Nanobody variants against a Pseudomonas BAH domain-containing protein

The starting design is a 119-residue nanobody modelled against several helices and loops of its target, a BAH domain-containing protein from Pseudomonas.

Target sequence, possibly one domain of the protein: MHQVVERALNVIAAESSEPEYTEAFNAAHAVVVEFGEENLADRLLADIPDSISFRQVARLFDFLAWQTDDNGSAMTRIVERWLVEGTDLRKIQIALNLEVYPFADEHEMYRVLSDVAVSLPQVAGRCQLLISARKSR

Starting design: DVQLVESGGGLVQAGGSLRLSCAASGFTFSDIYSYWGRQAPGKGREWVSGIRDESGRTAYASSVKGRFTISRDNAKNTLYLQMNNLKPEDTALYYCAKRNKYYGPFKYWGQGTQVTVSS

Co-folded model of the target and the binder:
Amino acid sequence: MHQVVERALNVIAAESSEPEYTEAFNAAHAVVVEFGEENLADRLLADIPDSISFRQVARLFDFLAWQTDDNGSAMTRIVERWLVEGTDLRKIQIALNLEVYPFADEHEMYRVLSDVAVSLPQVAGRCQLLISARKSR
Amino acid sequence: DVQLVESGGGLVQAGGSLRLSCAASGFTFSDIYSYWGRQAPGKGREWVSGIRDESGRTAYASSVKGRFTISRDNAKNTLYLQMNNLKPEDTALYYCAKRNKYYGPFKYWGQGTQVTVSS
Repeated sequence: MHQVVERALNVIAAESSEPEYTEAFNAAHAVVVEFGEENLADRLLADIPDSISFRQVARLFDFLAWQTDDNGSAMTRIVERWLVEGTDLRKIQIALNLEVYPFADEHEMYRVLSDVAVSLPQVAGRCQLLISARKSR
Repeated sequence: DVQLVESGGGLVQAGGSLRLSCAASGFTFSDIYSYWGRQAPGKGREWVSGIRDESGRTAYASSVKGRFTISRDNAKNTLYLQMNNLKPEDTALYYCAKRNKYYGPFKYWGQGTQVTVSS
């Protein structure tokens, strides 16, 4: 694991105890500077050991979305591809625990997450929660 | 749809102050966060400051911390950036952006407002 990524994970894990999140924001920026933006989500996940929780990786991705020139759009497309492929539990757990809903079209989200819930019963509860929460109006 | 309009830029001498505004329209859902970025001619975009909608917690780039203050008026759906002690290196096109929970990867940003700091 690259030192800049390790630092960002540690700083972000402590950020909720701070009245501002400047250190987490700047640590995420350093990750983008080091790795660039191309295929960032896949390259970072390959660098991060499986011992790091998927929730902690999702937190990192939430902060990184602030730092890219496209406001996280390319990262979001990769995460959505993980959900469509529907076969890697760790990738899917990360994708389902971001602070934004996947997919611009809520009907596409419903379809994709329904398929994931069937294929991976471990995440079916999370899929249903997201589907229900997005529909609430 | 969502539209962001920046204003308040201009020409100012070093040490001066400006207050930028970003008016948002066409949207009824809460955003997750809003931020200011800037781009100098011939350079990449630089993150300046962000604010999370739910908590009001803020963040600042090291280059502007202590000089710039981000704030939001939720009733007016307007984001502000108070810029004090401006330096020539603050010269850039300043833009605001938002990320929205309900539309997934949709990103919204304005056309920008020019800030020029003379020495």

All structures and binding effects here are computed predictions, not experimental findings. Residues are numbered sequentially along each chain, without an antibody numbering scheme.

The nanobody uses all three binding loops, or CDRs. In CDR1, Ile32 rests on target Glu99, while Tyr33 and Tyr35 lie against target Trp66. In CDR2, Arg52 and Arg57 flank target Tyr21 and form salt bridges with target Glu99 and Glu15, respectively. CDR3 reaches the target loop around Tyr101. The framework also takes part, with Arg45 pairing with target Asp69 and Trp47 covering target Phe25, Trp66 and Gln67.

Each trial mutates the working design, meaning the best so far, and is compared with it.

Trial 1. Is the I32Y, S34M variant a stronger binder? Prediction: No, it is a far weaker binder. Beforehand, binder Ile32 rests on target Glu99 and binder Ser34 only grazes target Trp66. The variant cannot be placed reliably on the target, so there are no new contacts to explain the loss, although the bulkier side chains may distort CDR1. The starting design remains the working design.

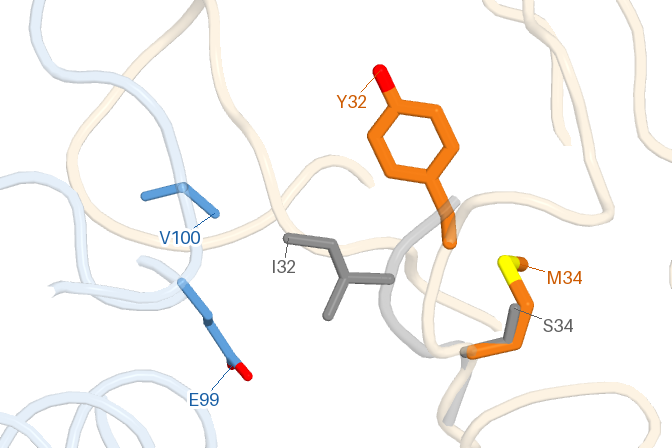
I32Y and S34M laid onto the starting design's pose, with old side chains gray, new ones orange, and target Glu99 and Val100 blue. These views use one predicted model apiece and draw its polar contacts as dashes; the discussion ignores those that don't recur across predictions.

Trial 2. Is complex formation favoured or disfavoured by I32L, Y33W and Y35K? Prediction: Favoured. Binder Leu32 keeps the contact with target Glu99. Where Tyr33 meets only target Trp66, the larger Trp33 also reaches target Tyr21 and Phe25 and hydrogen-bonds to Glu99. Binder Lys35 retains the tyrosine's contacts with target Trp66 and Asn71 and adds a hydrogen bond to the Trp66 backbone. Broader aromatic packing and the new polar contacts plausibly outweigh hydrogen bonds lost at binder Arg45 and Ile51. All three mutations are carried forward.

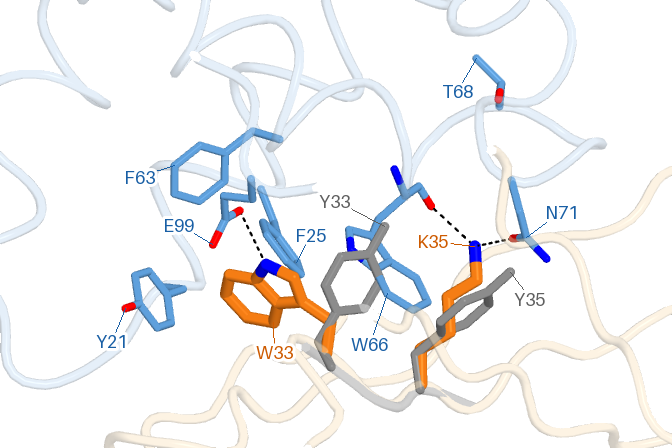
Y33W and Y35K among target Tyr21, Phe25, Trp66, Asn71 and Glu99.

Trial 3. Does the N100D, P105S, F106S variant gain or lose affinity? Prediction: Neither; affinity is conserved. Binder position 100 skims target Val100 with either side chain. Ser105 keeps the proline's contact with target Thr76 and adds a backbone hydrogen bond to target Ser73. Binder Phe106 and its serine replacement both make little contact, which may be why the ring can be spared. The working design is unchanged.

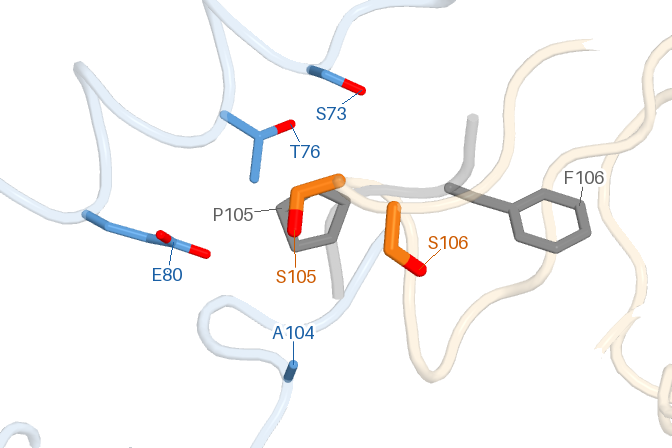
P105S and F106S near target Ser73, Thr76, Glu80 and Ala104.

Trial 4. Is binding lost with R57K and R99Q? Prediction: No, it is preserved. Binder Lys57 still hydrogen-bonds to the backbone of target Glu15 and Glu18. It gives up the arginine's salt bridge to Glu15 and hydrogen bond to Tyr21, but adds packing on target Pro19 and Glu20. Binder Gln99 trades a hydrogen bond to the target Asp62 backbone for contact with Trp66. These exchanges appear to balance, and neither mutation is kept.

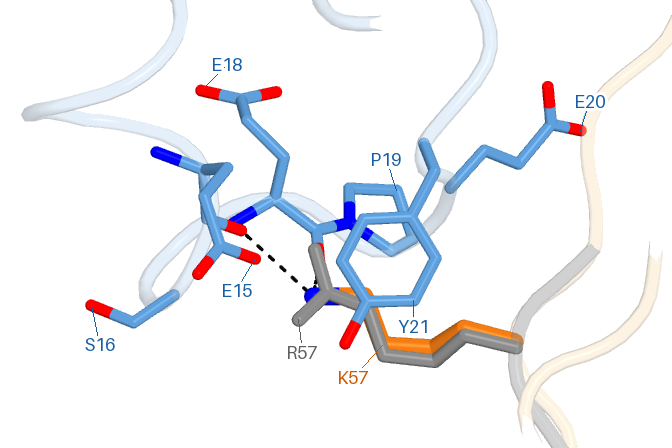
R57K beside the target stretch from Glu15 to Tyr21.

Trial 5. Do K35Y and Y103G impair binding? Prediction: Yes, binding is impaired. Binder Tyr35 still meets target Trp66 and Asn71 but lacks the lysine's hydrogen bond to the Trp66 backbone. Binder Gly103 gains a backbone hydrogen bond with target Tyr101, where Tyr103 has no lasting contact. The missing lysine bond may explain the decline, though glycine could also make CDR3 too flexible. Both mutations are set aside.

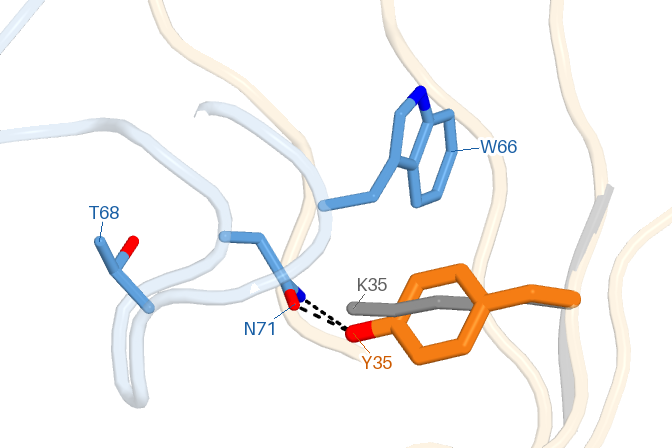
K35Y next to target Trp66, Thr68 and Asn71.

Trial 6. Is the L32I, G50M variant a stronger binder? Prediction: Yes, stronger. Binder position 32 touches target Glu99 as either leucine or isoleucine. Binder Gly50 makes no consistent contact, whereas Met50 lies against target Phe25 and Trp66. A flexible, nonpolar side chain filling the space beside these rings is a likely source of the gain, though the mutations are not tested separately. Both enter the working design.

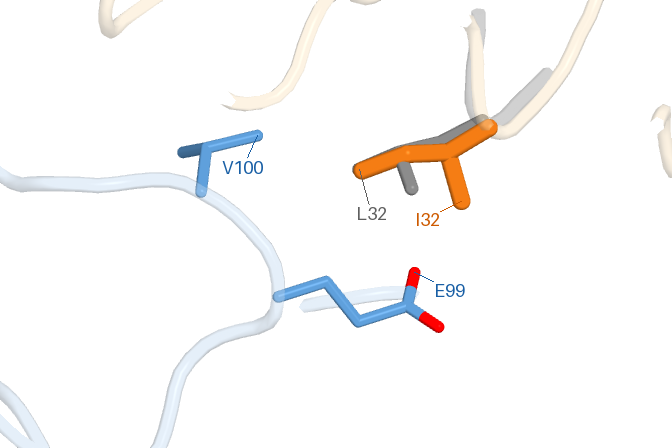
L32I beside target Glu99 and Val100.

Trial 7. Is complex formation favoured or disfavoured by S55D and G104D? Prediction: Neither; formation is essentially unaffected. Both original residues only brush the target. Binder Asp55 now packs against and hydrogen-bonds to target Tyr21, and binder Asp104 forms a salt bridge with target Arg77. However, binder Arg57, Tyr102 and Pro105 give up some contacts, perhaps cancelling the benefit. The working design stays as it is.

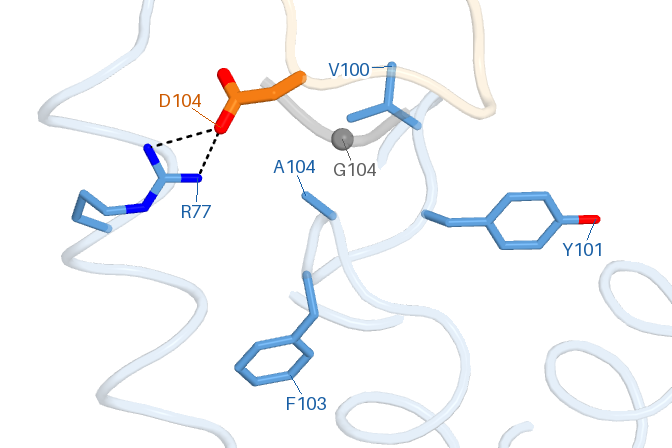
G104D with target Arg77, Val100, Tyr101 and Phe103.

Trial 8. Does the K101F, Y102D variant gain or lose affinity? Prediction: It loses affinity. Binder Phe101 preserves the lysine's backbone pairing with target Tyr101 and adds contact with Val100. Binder Asp102 gains a salt bridge to target Arg137 but loses the tyrosine's packing on target Tyr101 and Arg134. This suggests that a charge pair is a poor substitute for a ring here, although K101F may contribute. Neither mutation is retained.

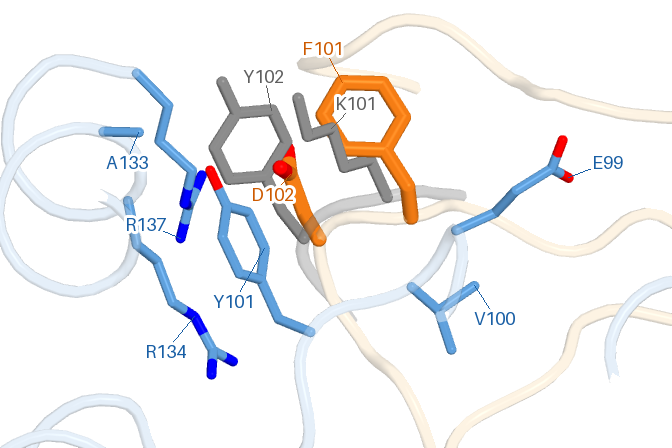
K101F and Y102D near target Val100, Tyr101, Arg134 and Arg137.

Trial 9. Is binding lost with R52H and R57Y? Prediction: Yes, binding declines. Binder Arg52 lies on target Tyr21 and pairs with Glu99, while His52 holds neither contact. Binder Tyr57 rests on target Pro19 and Tyr21 but lacks the arginine's salt bridge to Glu15 and its hydrogen bonds. Removing positive charge from beside this acidic surface probably accounts for the loss. The working design keeps both arginines.

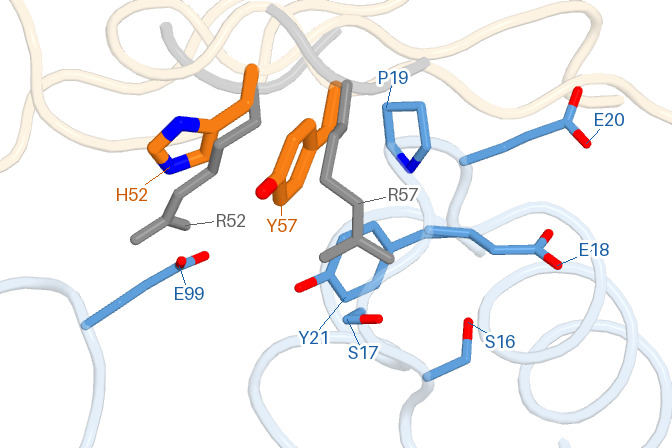
R52H and R57Y with target Glu18, Pro19, Glu20, Tyr21 and Glu99.

Trial 10. Do R52S and R99F impair binding? Prediction: Yes, binding is impaired. The short Ser52 of the binder loses the salt bridge to target Glu99 and scarcely reaches Tyr21. Binder Phe99 keeps the arginine's contact with target Trp66 but not with Val100. As in trial 9, losing Arg52 is a plausible cause, though the second mutation may share the cost. Both are dropped.

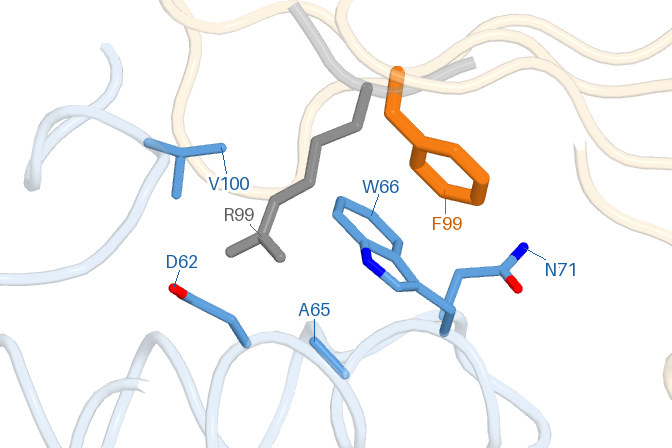
R99F among target Asp62, Trp66, Asn71 and Val100.

Trial 11. Is the R52V, N100D variant a stronger binder? Prediction: No, it is a much weaker binder. Binder Val52 still touches target Tyr21 but cannot form a salt bridge with Glu99, and contacts shift at binder Ile32 and Trp33. Binder Asp100, like the asparagine, only grazes target Val100. Since N100D is tolerated in trial 3, R52V is the likelier cause, though the contacts do not explain why this loss is so large. The working design is unchanged.

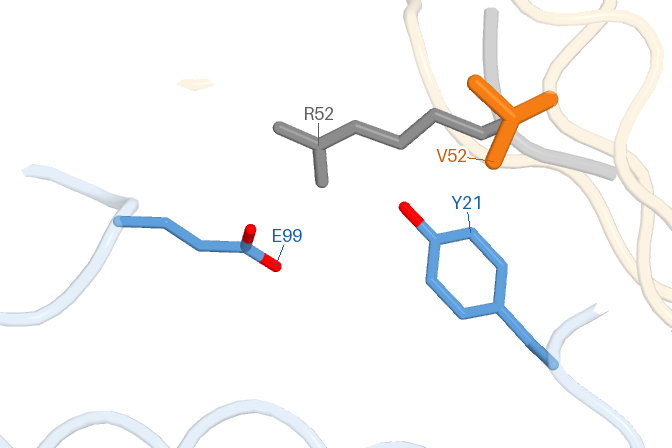
R52V beside target Tyr21 and Glu99.

Trial 12. Is complex formation favoured or disfavoured by A97L and G104L? Prediction: Neither; formation is about the same. Binder Leu97 settles against target Asn71, which the alanine hardly reaches. Binder Leu104 loses the glycine's faint contact with target Val100 and Tyr101. Elsewhere, binder Tyr60 gains a hydrogen bond while binder Tyr102 and Pro105 lose contacts, so the changes seem to offset one another. Neither leucine is kept.

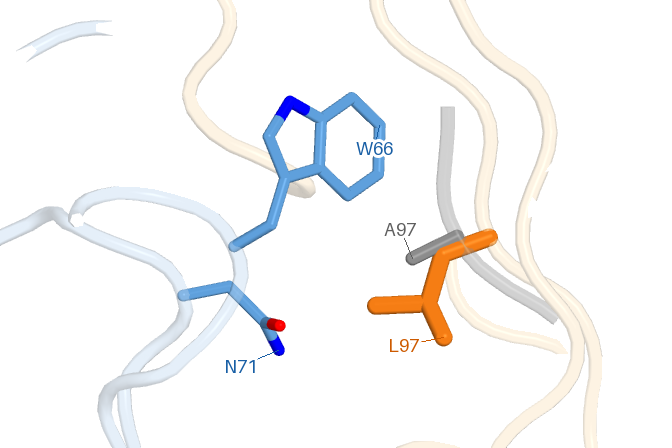
A97L next to target Trp66 and Asn71.

Trial 13. Does the W33Y, R57K variant gain or lose affinity? Prediction: It loses affinity. Binder Tyr33 still lies against target Tyr21, Phe25 and Trp66 but lacks the tryptophan's hydrogen bond to Glu99. Binder Lys57 keeps the salt bridge to target Glu15 while losing hydrogen bonds to Tyr21 and the Glu20 backbone. R57K is tolerated in trial 4, which points toward W33Y, although the surrounding sequence differs. The working design retains Trp33 and Arg57.

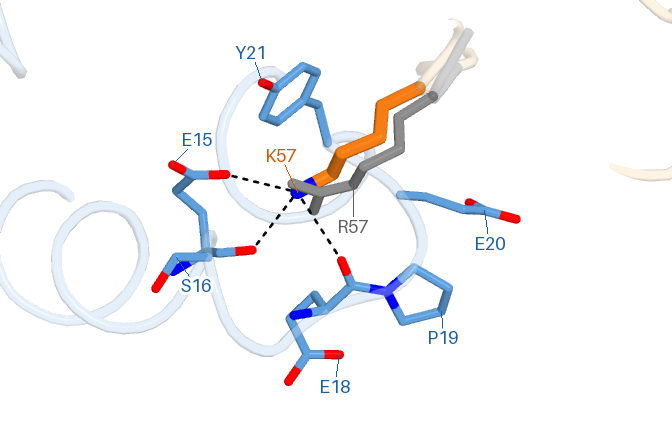
R57K with target Glu15, Glu18, Pro19, Glu20 and Tyr21.

Trial 14. Is binding lost with S34V, K35F and S55V? Prediction: Yes, binding declines sharply. Binder Phe35 touches target Trp66 and Asn71, but its ring cannot donate the lysine's hydrogen bonds. The valines lose the serines' marginal contacts with target Trp66 and Tyr21, and binder Trp33 no longer hydrogen-bonds to target Glu99. Disruption of CDR1's polar contacts is a reasonable explanation, without singling out one mutation. None is carried forward.

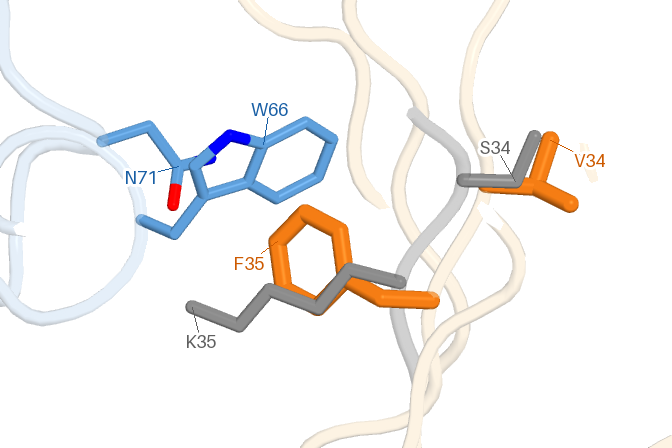
S34V and K35F near target Trp66 and Asn71.

Trial 15. Do K35E and Y102W impair binding? Prediction: Yes, binding is severely impaired. Binder Glu35 remains against target Trp66 but loses the hydrogen bonds to its backbone and to Asn71. Binder Trp102 keeps most of the tyrosine's contacts, apart from packing on target Arg134. The charge reversal probably matters more, since a carboxylate cannot donate a hydrogen bond to a backbone carbonyl as lysine does. The working design stays as it is.

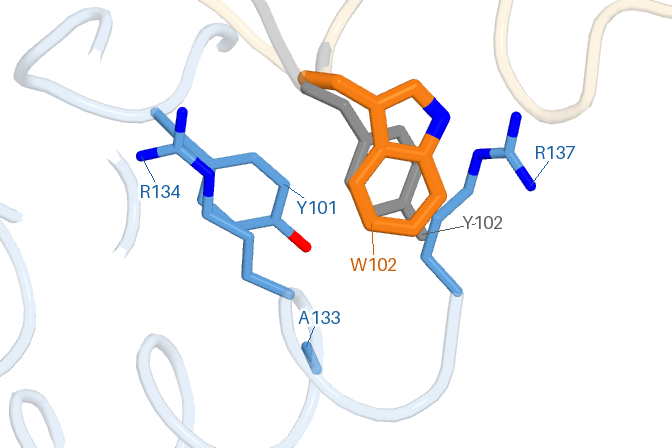
Y102W among target Tyr101, Ala133, Arg134 and Arg137.

Trial 16. Is the R99N, Y102F variant a stronger binder? Prediction: Yes, stronger. Binder Asn99 stays on target Trp66 and gives up the arginine's contact with Val100. Binder Phe102 matches the tyrosine's contacts with target Tyr101, Arg134 and Arg137, so the mutated sites alone do not explain the gain. CDR3 may settle more closely, as binder Pro105 now reaches target Phe103, and binder Lys107 gains contact with target Trp66 and a hydrogen bond to the Asn71 backbone. Both mutations join the working design.

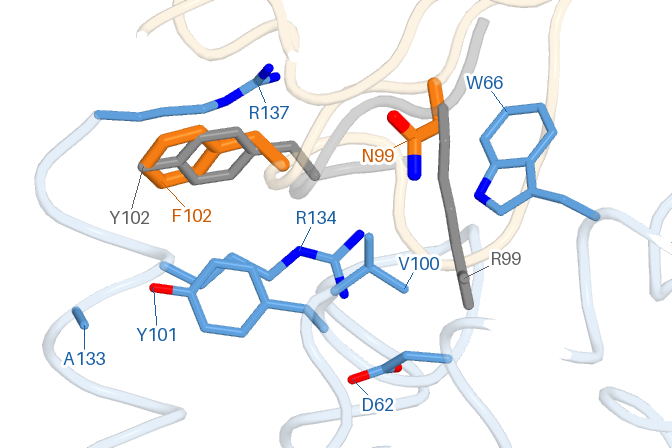
R99N and Y102F with target Trp66, Val100, Tyr101, Arg134 and Arg137.

Trial 17. Is complex formation favoured or disfavoured by R52E, A59V and Y103R? Prediction: Strongly disfavoured. In the working design, Arg52 pairs with target Glu99, Ala59 sits against target Tyr21 and Phe25, and Tyr103 makes only glancing contact. The variant has no dependable modelled position, so its contacts are unknown. Binder Glu52 could repel target Glu99, and binder Val59 could crowd the target's rings. All three mutations are set aside.

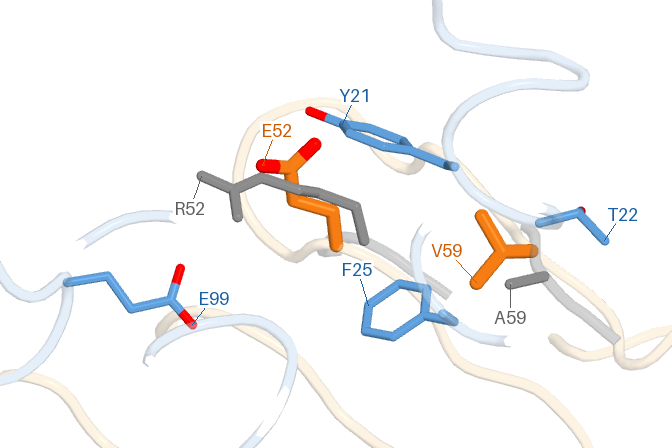
R52E and A59V with target Tyr21, Thr22, Phe25 and Glu99.

The best design overall comes from trial 16. It differs from the start by Y33W, Y35K, G50M, R99N and Y102F, and is predicted to bind far better, with a confidently modelled interface.

Final design: DVQLVESGGGLVQAGGSLRLSCAASGFTFSDIWSKWGRQAPGKGREWVSMIRDESGRTAYASSVKGRFTISRDNAKNTLYLQMNNLKPEDTALYYCAKNNKFYGPFKYWGQGTQVTVSS

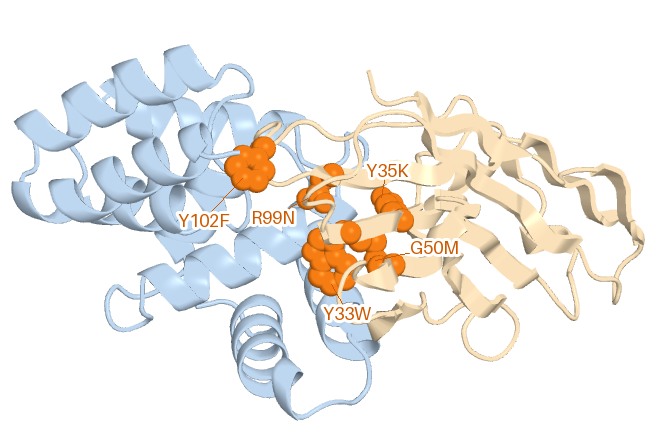
The whole final complex, with the target pale blue, the binder pale orange and side chains that differ from the start as orange spheres.

The predictions favour a binder that covers the target's aromatic patch of Tyr21, Phe25 and Trp66 and supplies hydrogen-bond donors and positive charge around it. Because mutations come in groups, the preferences at single positions are inferences.

Over the patch, the favoured binder residues are Trp33, a large ring that also donates a hydrogen bond to target Glu99, and the flexible, nonpolar Met50, supported by Trp47 and Ala59. Around it, the predictions favour Lys35 for the target's Trp66 backbone and Asn71, Arg52 for target Glu99, and a long, positive side chain at position 57 for target Glu15 and the adjoining loop. In CDR3, they favour the small, neutral Asn99 together with Phe102, whose ring lies against target Tyr101, Arg134 and Arg137. Binder Arg45 and Lys65 add salt bridges to target Asp69 and Glu20, though no trial varies them.

The changes to avoid, according to the predictions, are replacing binder Arg52, putting an aromatic or acidic residue at binder position 35, enlarging positions 32 and 34 together, and probably exchanging the ring at 102 for an acid. Extra contacts at binder positions 55, 97 and 104 bring no predicted gain in the combinations tried.